Mutating a nanobody against an Acinetobacter ThiS family protein

The target is a ThiS family protein from Acinetobacter, possibly a single domain of it: MAEIKIKIETYGVIERHLPKDLILSCIENGLVAEILKQISDRYPDSLKSLDRCACAIGDEIISRHQKLSKDCTLVLLSPVAGG

The starting nanobody, numbered sequentially along the chain, is: QVQLQESGGGLVQAGGSLRLSCAVSGIFSSVDAHYWYRQAPGKQRELVAIIATDGRAVYADSAKGRFTISRDNTKNTVYLQMDNLKPEDTAVYYCNALVGDVYYWGQGTQVTVSS

Predicted complex (target, then binder):
Amino acid sequence: MAEIKIKIETYGVIERHLPKDLILSCIENGLVAEILKQISDRYPDSLKSLDRCACAIGDEIISRHQKLSKDCTLVLLSPVAGG
Amino acid sequence: QVQLQESGGGLVQAGGSLRLSCAVSGIFSSVDAHYWYRQAPGKQRELVAIIATDGRAVYADSAKGRFTISRDNTKNTVYLQMDNLKPEDTAVYYCNALVGDVYYWGQGTQVTVSS
């Protein structure tokens, strides 16, 4: 069972609640949602922003149900309008 | 306090291009992010693109490679360049901005792509 490293990049409001240079580990094929839970567990003040952030890899928006199979940078962008 | 106004929509043949504009006016200290959404008849509104304060842009799968979001900070205006348009792109396009903790919406601009 391999671990992978996920670098977190933040843009917009979420930047105010998370440290710069945040790197997390998860098991290979872990869900994006599980990474977000690790973040909110460690940084509870980020929860509201994280619940509504757009997630991306490269320049493509991805689902929280997507699996991460290798080291990557997960981009979190300002909460989207959900209501 | 903040107002958004879209322009640039219209009728275009498939394969054509349009540039949408979203002018932001009113009293605000900074805009945290800008978004383009679209809503086709009978479908739910969907996110098309985001541009963050520093110019970082990301796109929905349906827009990637054909659409480009950009911003002119001197005019407080955000653009959506749409190339190689397809009939499936027919929708009302809405700009949306996050200012402080509040979301502001434009009224929408119709884009119709004929085959």

All structures and effects here are computed, not measured, and real binding may differ.

The first step, Tyr59Asp in the binder's CDR2, is predicted to destabilize the complex severely. In the parent, Tyr59 makes backbone-to-backbone hydrogen bonds with target Asp59 and Ile61 and rests against that aspartate. The variant cannot be placed reliably on the target. Aspartate has the same backbone groups, so the cause presumably lies in the side chain, perhaps the lost ring or the added charge near an acidic loop.

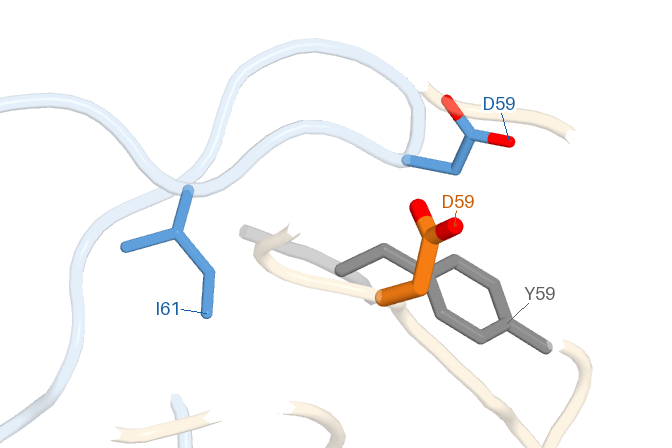
Tyr59Asp, overlaid on the parent's pose, beside target Asp59 and Ile61, with the old side chain gray, the new one orange and target residues blue. Here and below, any dashes link polar atoms that lie close in one sampled model; the text goes by what most predictions agree on, which may be fewer bonds.

With Tyr59His, predicted binding is also much weaker. Histidine offers a ring without a negative charge, yet no dependable binding mode emerges, so charge repulsion cannot be the whole story at this position.

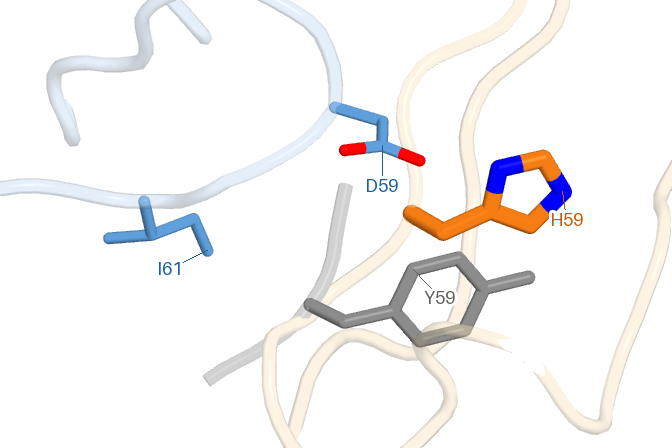
Tyr59His beside target Asp59 and Ile61.

Tyr59Phe is expected to hurt badly as well. Only the hydroxyl is removed, and still the arrangement on the target becomes uncertain. The parent's contacts do not explain this, since its hydrogen bonds to the target come from the backbone. The full tyrosine may help hold this stretch of the binder in shape.

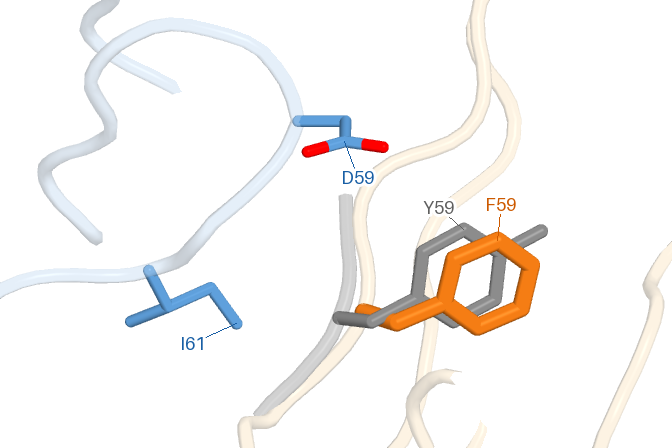
Tyr59Phe near target Asp59 and Ile61.

Ile50Leu, also in CDR2, is predicted to destabilize the complex greatly. Ile50 lies against target Ile61 and Leu77, a hydrophobic patch formed by a loop and a strand. Leucine is just as large and greasy but branches one carbon further out, and it leaves no well-defined complex. The patch seems to select for shape as well as hydrophobicity.

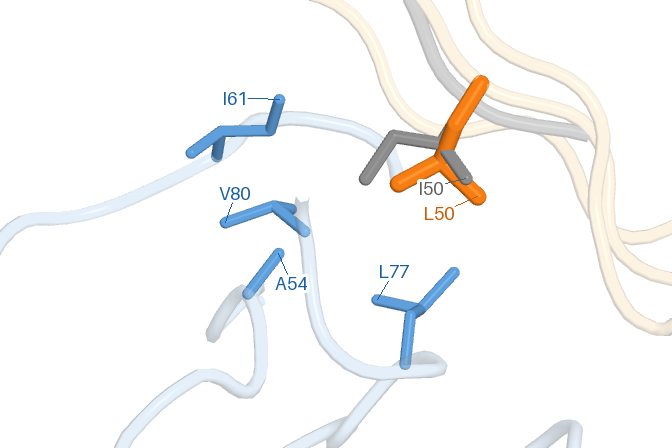
Ile50Leu, overlaid on the parent's pose, with target Ala54, Ile61, Leu77 and Val80.

In CDR3, Tyr103Asp gives weaker predicted binding. The tyrosine covers target Pro79, Val80 and Ala81 and hydrogen-bonds to the backbone of the first two, whereas aspartate retains only the contact with Ala81. Elsewhere, binder Arg56 gains a salt bridge to target Glu9 and binder Asp54 leaves target Tyr11. A short, charged side chain is probably poor cover for this nonpolar loop.

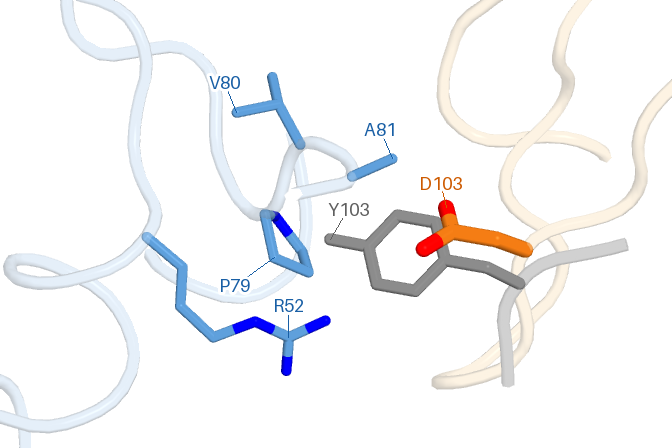
Tyr103Asp with target Arg52, Pro79, Val80 and Ala81.

Ile50Phe is expected to hurt. The ring keeps target Leu77 but trades Ile61 for Tyr11, and the nanobody shifts. Binder Arg56, Val58 and Leu98 pick up contacts with target Glu9, Glu60 and Gly12, respectively, while binder Tyr35 loses its hold on Pro79 and Val80, and binder Asp54 comes off Tyr11. The ring appears too bulky to fit without disturbing its surroundings.

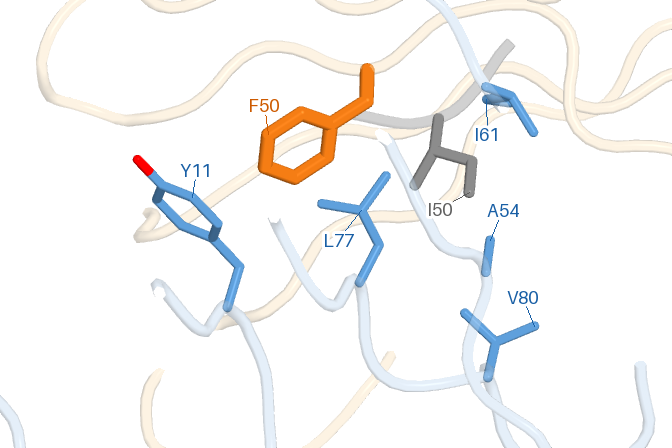
Ile50Phe among target Tyr11, Ala54, Ile61, Leu77 and Val80.

Val58Phe, in CDR2, is predicted to stabilize the complex. Valine touches target Ala56, Asp59, Ile61 and Leu77, and phenylalanine keeps these while reaching Val75, which suggests it fills hydrophobic space that valine left open. Polar contacts improve too: binder Asp54 hydrogen-bonds to target Tyr11, and binder Arg56 and Asp101 form salt bridges with target Glu9 and Arg16, respectively. Binder Arg56 stops packing against Tyr11, and binder Tyr59 against target Asp59. This variant becomes the parent.

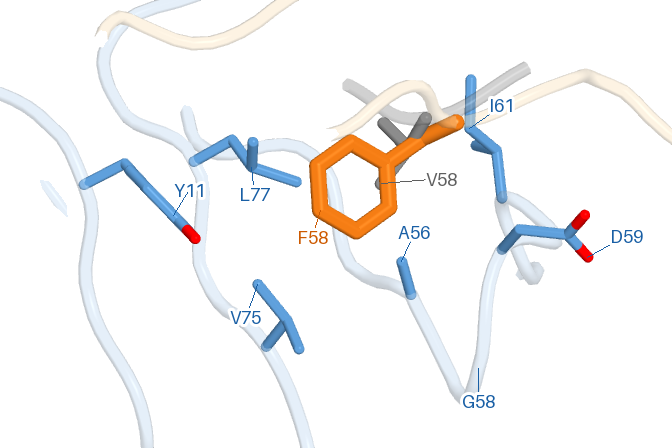
Val58Phe with target Tyr11, Ala56, Gly58, Asp59, Ile61, Val75 and Leu77.

Predicted binding is weaker with Asp54Ser. This CDR2 aspartate both leans on target Tyr11 and hydrogen-bonds to it, while serine only grazes it. Serine can form hydrogen bonds, but it probably lacks the reach here, and a carboxylate is the better acceptor for a tyrosine hydroxyl.

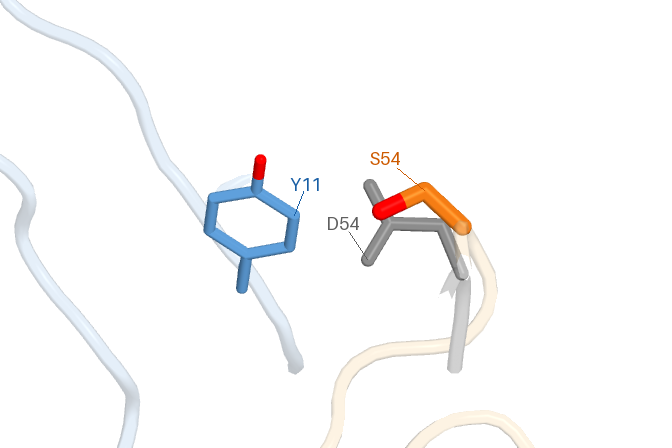
Asp54Ser next to target Tyr11.

Tyr35Met, in CDR1, leaves predicted binding essentially unchanged. Methionine preserves the packing against target Val80 but gives up the hydrogen bond to the backbone of Pro79. Nonpolar contact may therefore be what matters most here. With nothing gained, the parent keeps Tyr35.

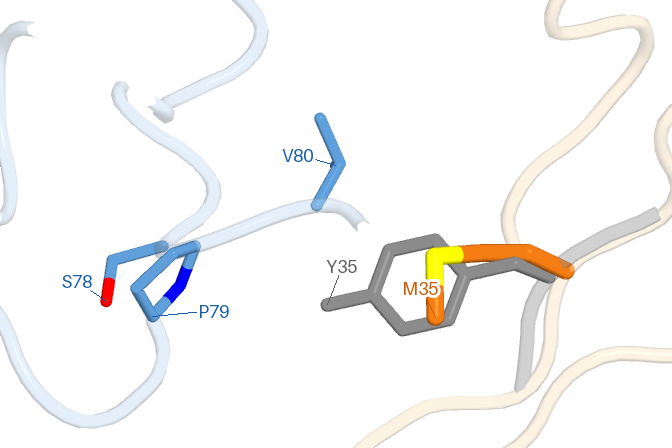
Tyr35Met beside target Ser78, Pro79 and Val80.

Leu98Phe, in CDR3, is expected to help. Leucine only brushes target Ser78, whereas phenylalanine settles against Pro79. Aromatic faces pack well on proline rings, so the mutation plausibly turns a marginal position into a useful one. It joins Phe58 in the parent.

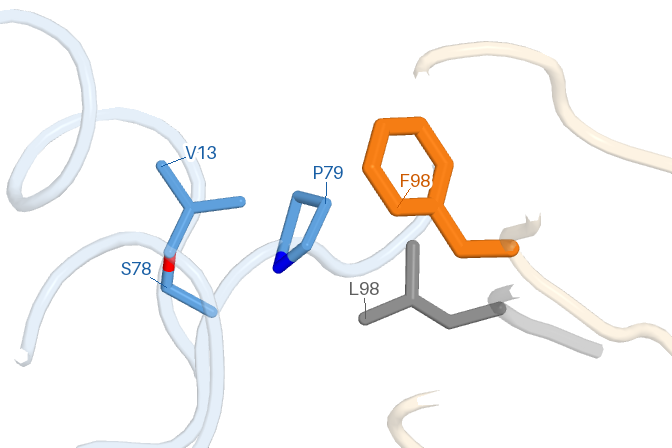
Leu98Phe with target Val13, Ser78 and Pro79.

On this new parent, Ile50Phe is predicted to destabilize the complex sharply. The ring again loses target Ile61, and now touches only Leu77. Neither leucine nor phenylalanine has been able to replace isoleucine, consistent with a snug site that suits its β-branched shape.

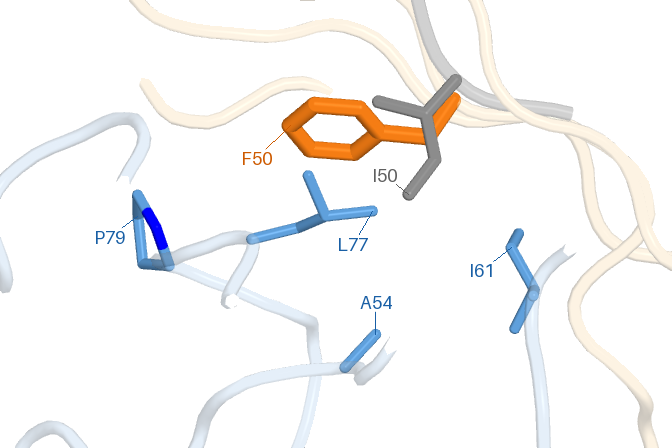
Ile50Phe with target Ala54, Ile61, Leu77 and Pro79.

Phe58Tyr makes predicted binding weaker. Tyrosine touches the same target residues as phenylalanine, and binder Tyr103 even gains a contact with target Arg52, so the contacts do not account for the loss. One possibility is that the hydroxyl sits in nonpolar surroundings without a hydrogen-bond partner.

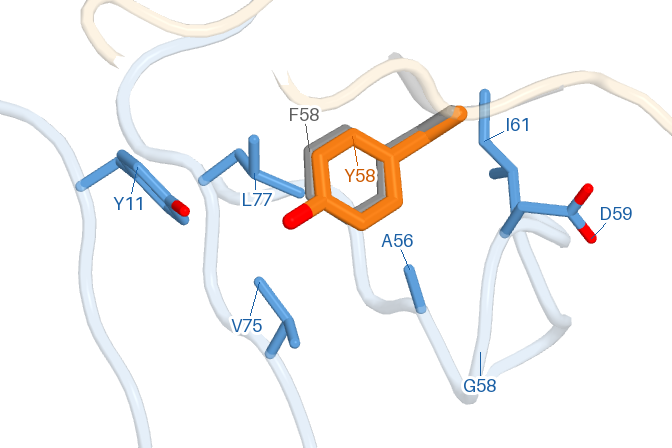
Phe58Tyr among target Tyr11, Ala56, Gly58, Asp59, Ile61, Val75 and Leu77.

Arg56Gly, in CDR2, is expected to hurt a great deal. The arginine forms a salt bridge with target Glu9 and a hydrogen bond with Tyr11, both on a strand. Glycine can supply neither side-chain interaction, and the complex no longer takes a trustworthy shape. Extra flexibility in the loop may add to the cost.

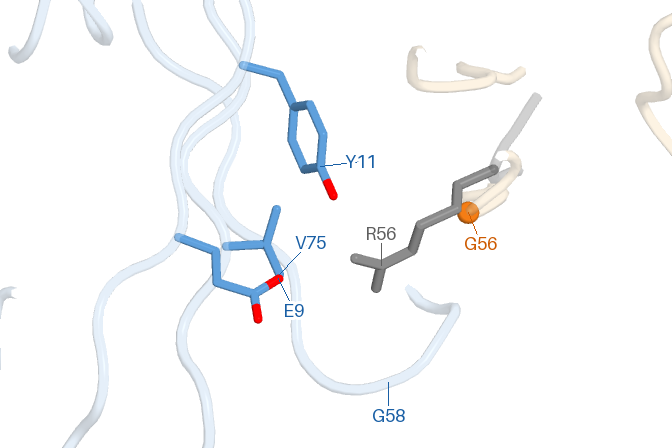
Arg56Gly with target Glu9, Tyr11, Gly58 and Val75.

For Tyr59Gly, predicted binding is far weaker. The backbone hydrogen bonds to target Asp59 and Ile61 survive, but the binder's framework Lys64 loses its salt bridge to target Asp59 and its packing against Glu60. Backbone pairing alone is evidently insufficient. Taken with the earlier substitutions, this suggests that tyrosine organizes the neighboring part of the binder, though it leaves open why even phenylalanine cannot substitute.

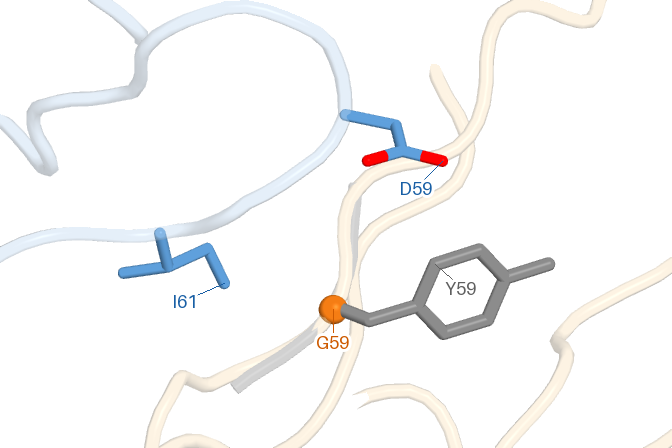
Tyr59Gly opposite target Asp59 and Ile61.

Ala33Met, in CDR1, is predicted to stabilize the complex. Alanine makes no persistent contact with the target, while methionine extends to Tyr11, Leu77 and Ser78. Its long, flexible, nonpolar side chain probably fills a gap beside the patch that binder Ile50 and Phe58 already cover. The mutation is carried forward, giving a parent with Met33, Phe58 and Phe98.

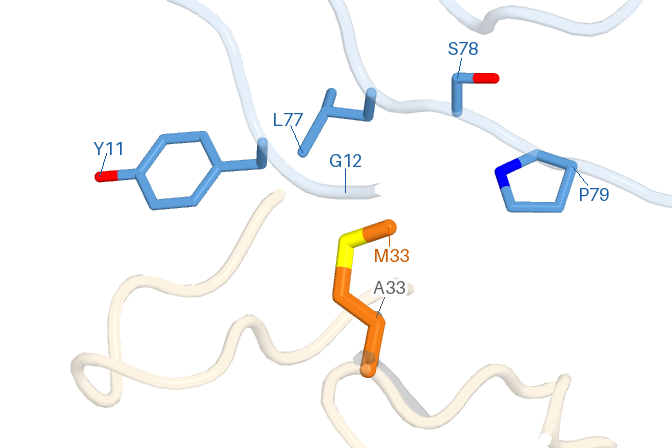
Ala33Met with target Tyr11, Gly12, Leu77, Ser78 and Pro79.

Met33Thr is expected to hurt. Threonine, like the original alanine, has no lasting contact with the target, and binder Phe58 loses a contact with target Tyr11 that it makes in this parent. Both short residues fare worse than methionine, supporting the idea that this position needs reach.

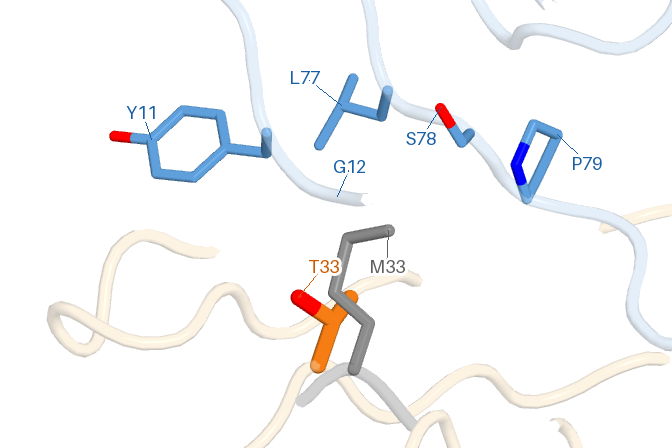
Met33Thr near target Tyr11, Gly12, Leu77, Ser78 and Pro79.

Changing the central ring with Phe58Ile gives weaker predicted binding. Isoleucine keeps target Ala56, Asp59, Ile61 and Leu77 and adds Glu60, but misses Tyr11 and Val75. Binder Ile50 also slips off target Ile61, and new packing and hydrogen bonding between binder Tyr103 and target Arg52 do not make up the difference. Comparing valine, isoleucine and tyrosine with phenylalanine, the site seems to prefer a large ring with no polar tip.

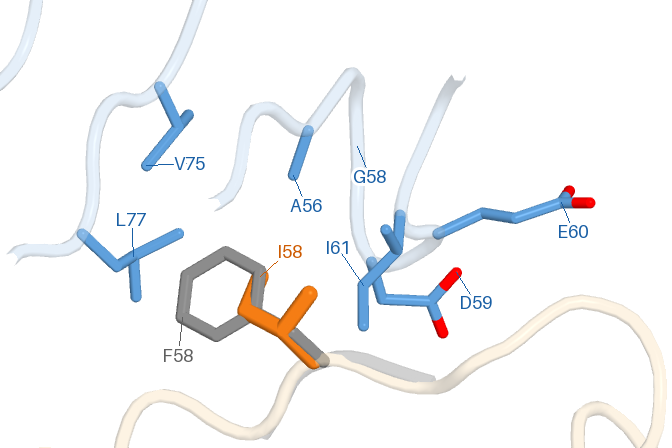
Phe58Ile with target Ala56, Gly58, Asp59, Glu60, Ile61, Val75 and Leu77.

Arg56Gly, this time alongside Met33, is predicted to destabilize the complex heavily. The links to target Glu9 and Tyr11 disappear, glycine makes no stable contact in their place, and binder Phe98 lifts off target Pro79. The added packing from Met33 apparently cannot replace this polar anchor.

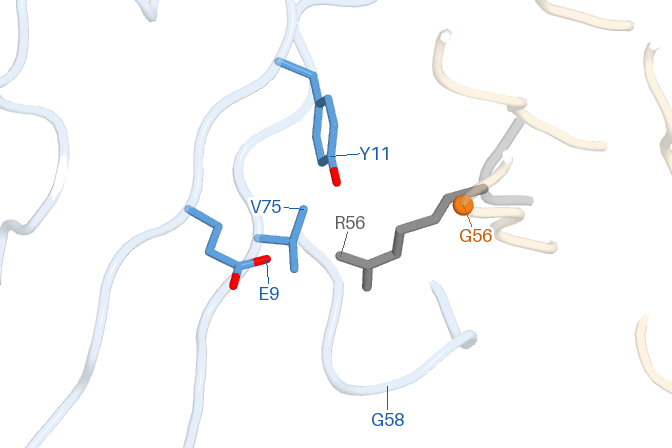
Arg56Gly near target Glu9, Tyr11, Gly58 and Val75.

The best design of the run is Ala33Met/Val58Phe/Leu98Phe, with a confidently modelled interface and much stronger predicted binding than the starting nanobody: QVQLQESGGGLVQAGGSLRLSCAVSGIFSSVDMHYWYRQAPGKQRELVAIIATDGRAFYADSAKGRFTISRDNTKNTVYLQMDNLKPEDTAVYYCNAFVGDVYYWGQGTQVTVSS

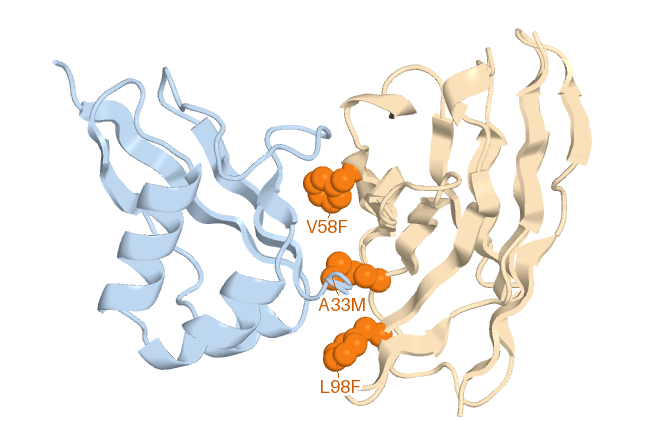
The final complex, with the target pale blue, the binder pale orange and the side chains that differ from the start shown as orange spheres.

For this target, the predictions favor close nonpolar packing over Tyr11, Ile61, Val75 and Leu77. On the binder, that means phenylalanine at 58, isoleucine at 50 and a long side chain such as methionine at 33. Along the target's Pro79 to Ala81 loop, they favor phenylalanine at binder position 98 and tyrosine at 103, with either tyrosine or methionine at 35. Framework Tyr37 and Trp105 also meet target Ala81, and Leu47 meets Ile61, although none was varied.

Around this core, the predictions favor specific polar partners: binder Arg56 for target Glu9 and Tyr11, binder Asp54 for Tyr11, and binder Tyr59 pairing with the backbone of target Asp59 and Ile61, with binder Lys64 facing the acidic Asp59 and Glu60. They argue against replacing binder Tyr59 or Ile50, even conservatively, against shortening the side chains at 33, 54, 56 or 103, and against a hydroxyl or a smaller aliphatic residue at 58. The expected gains all come from larger nonpolar side chains at positions with apparent room to spare, while the same added bulk is penalized at position 50, where the fit already seems close.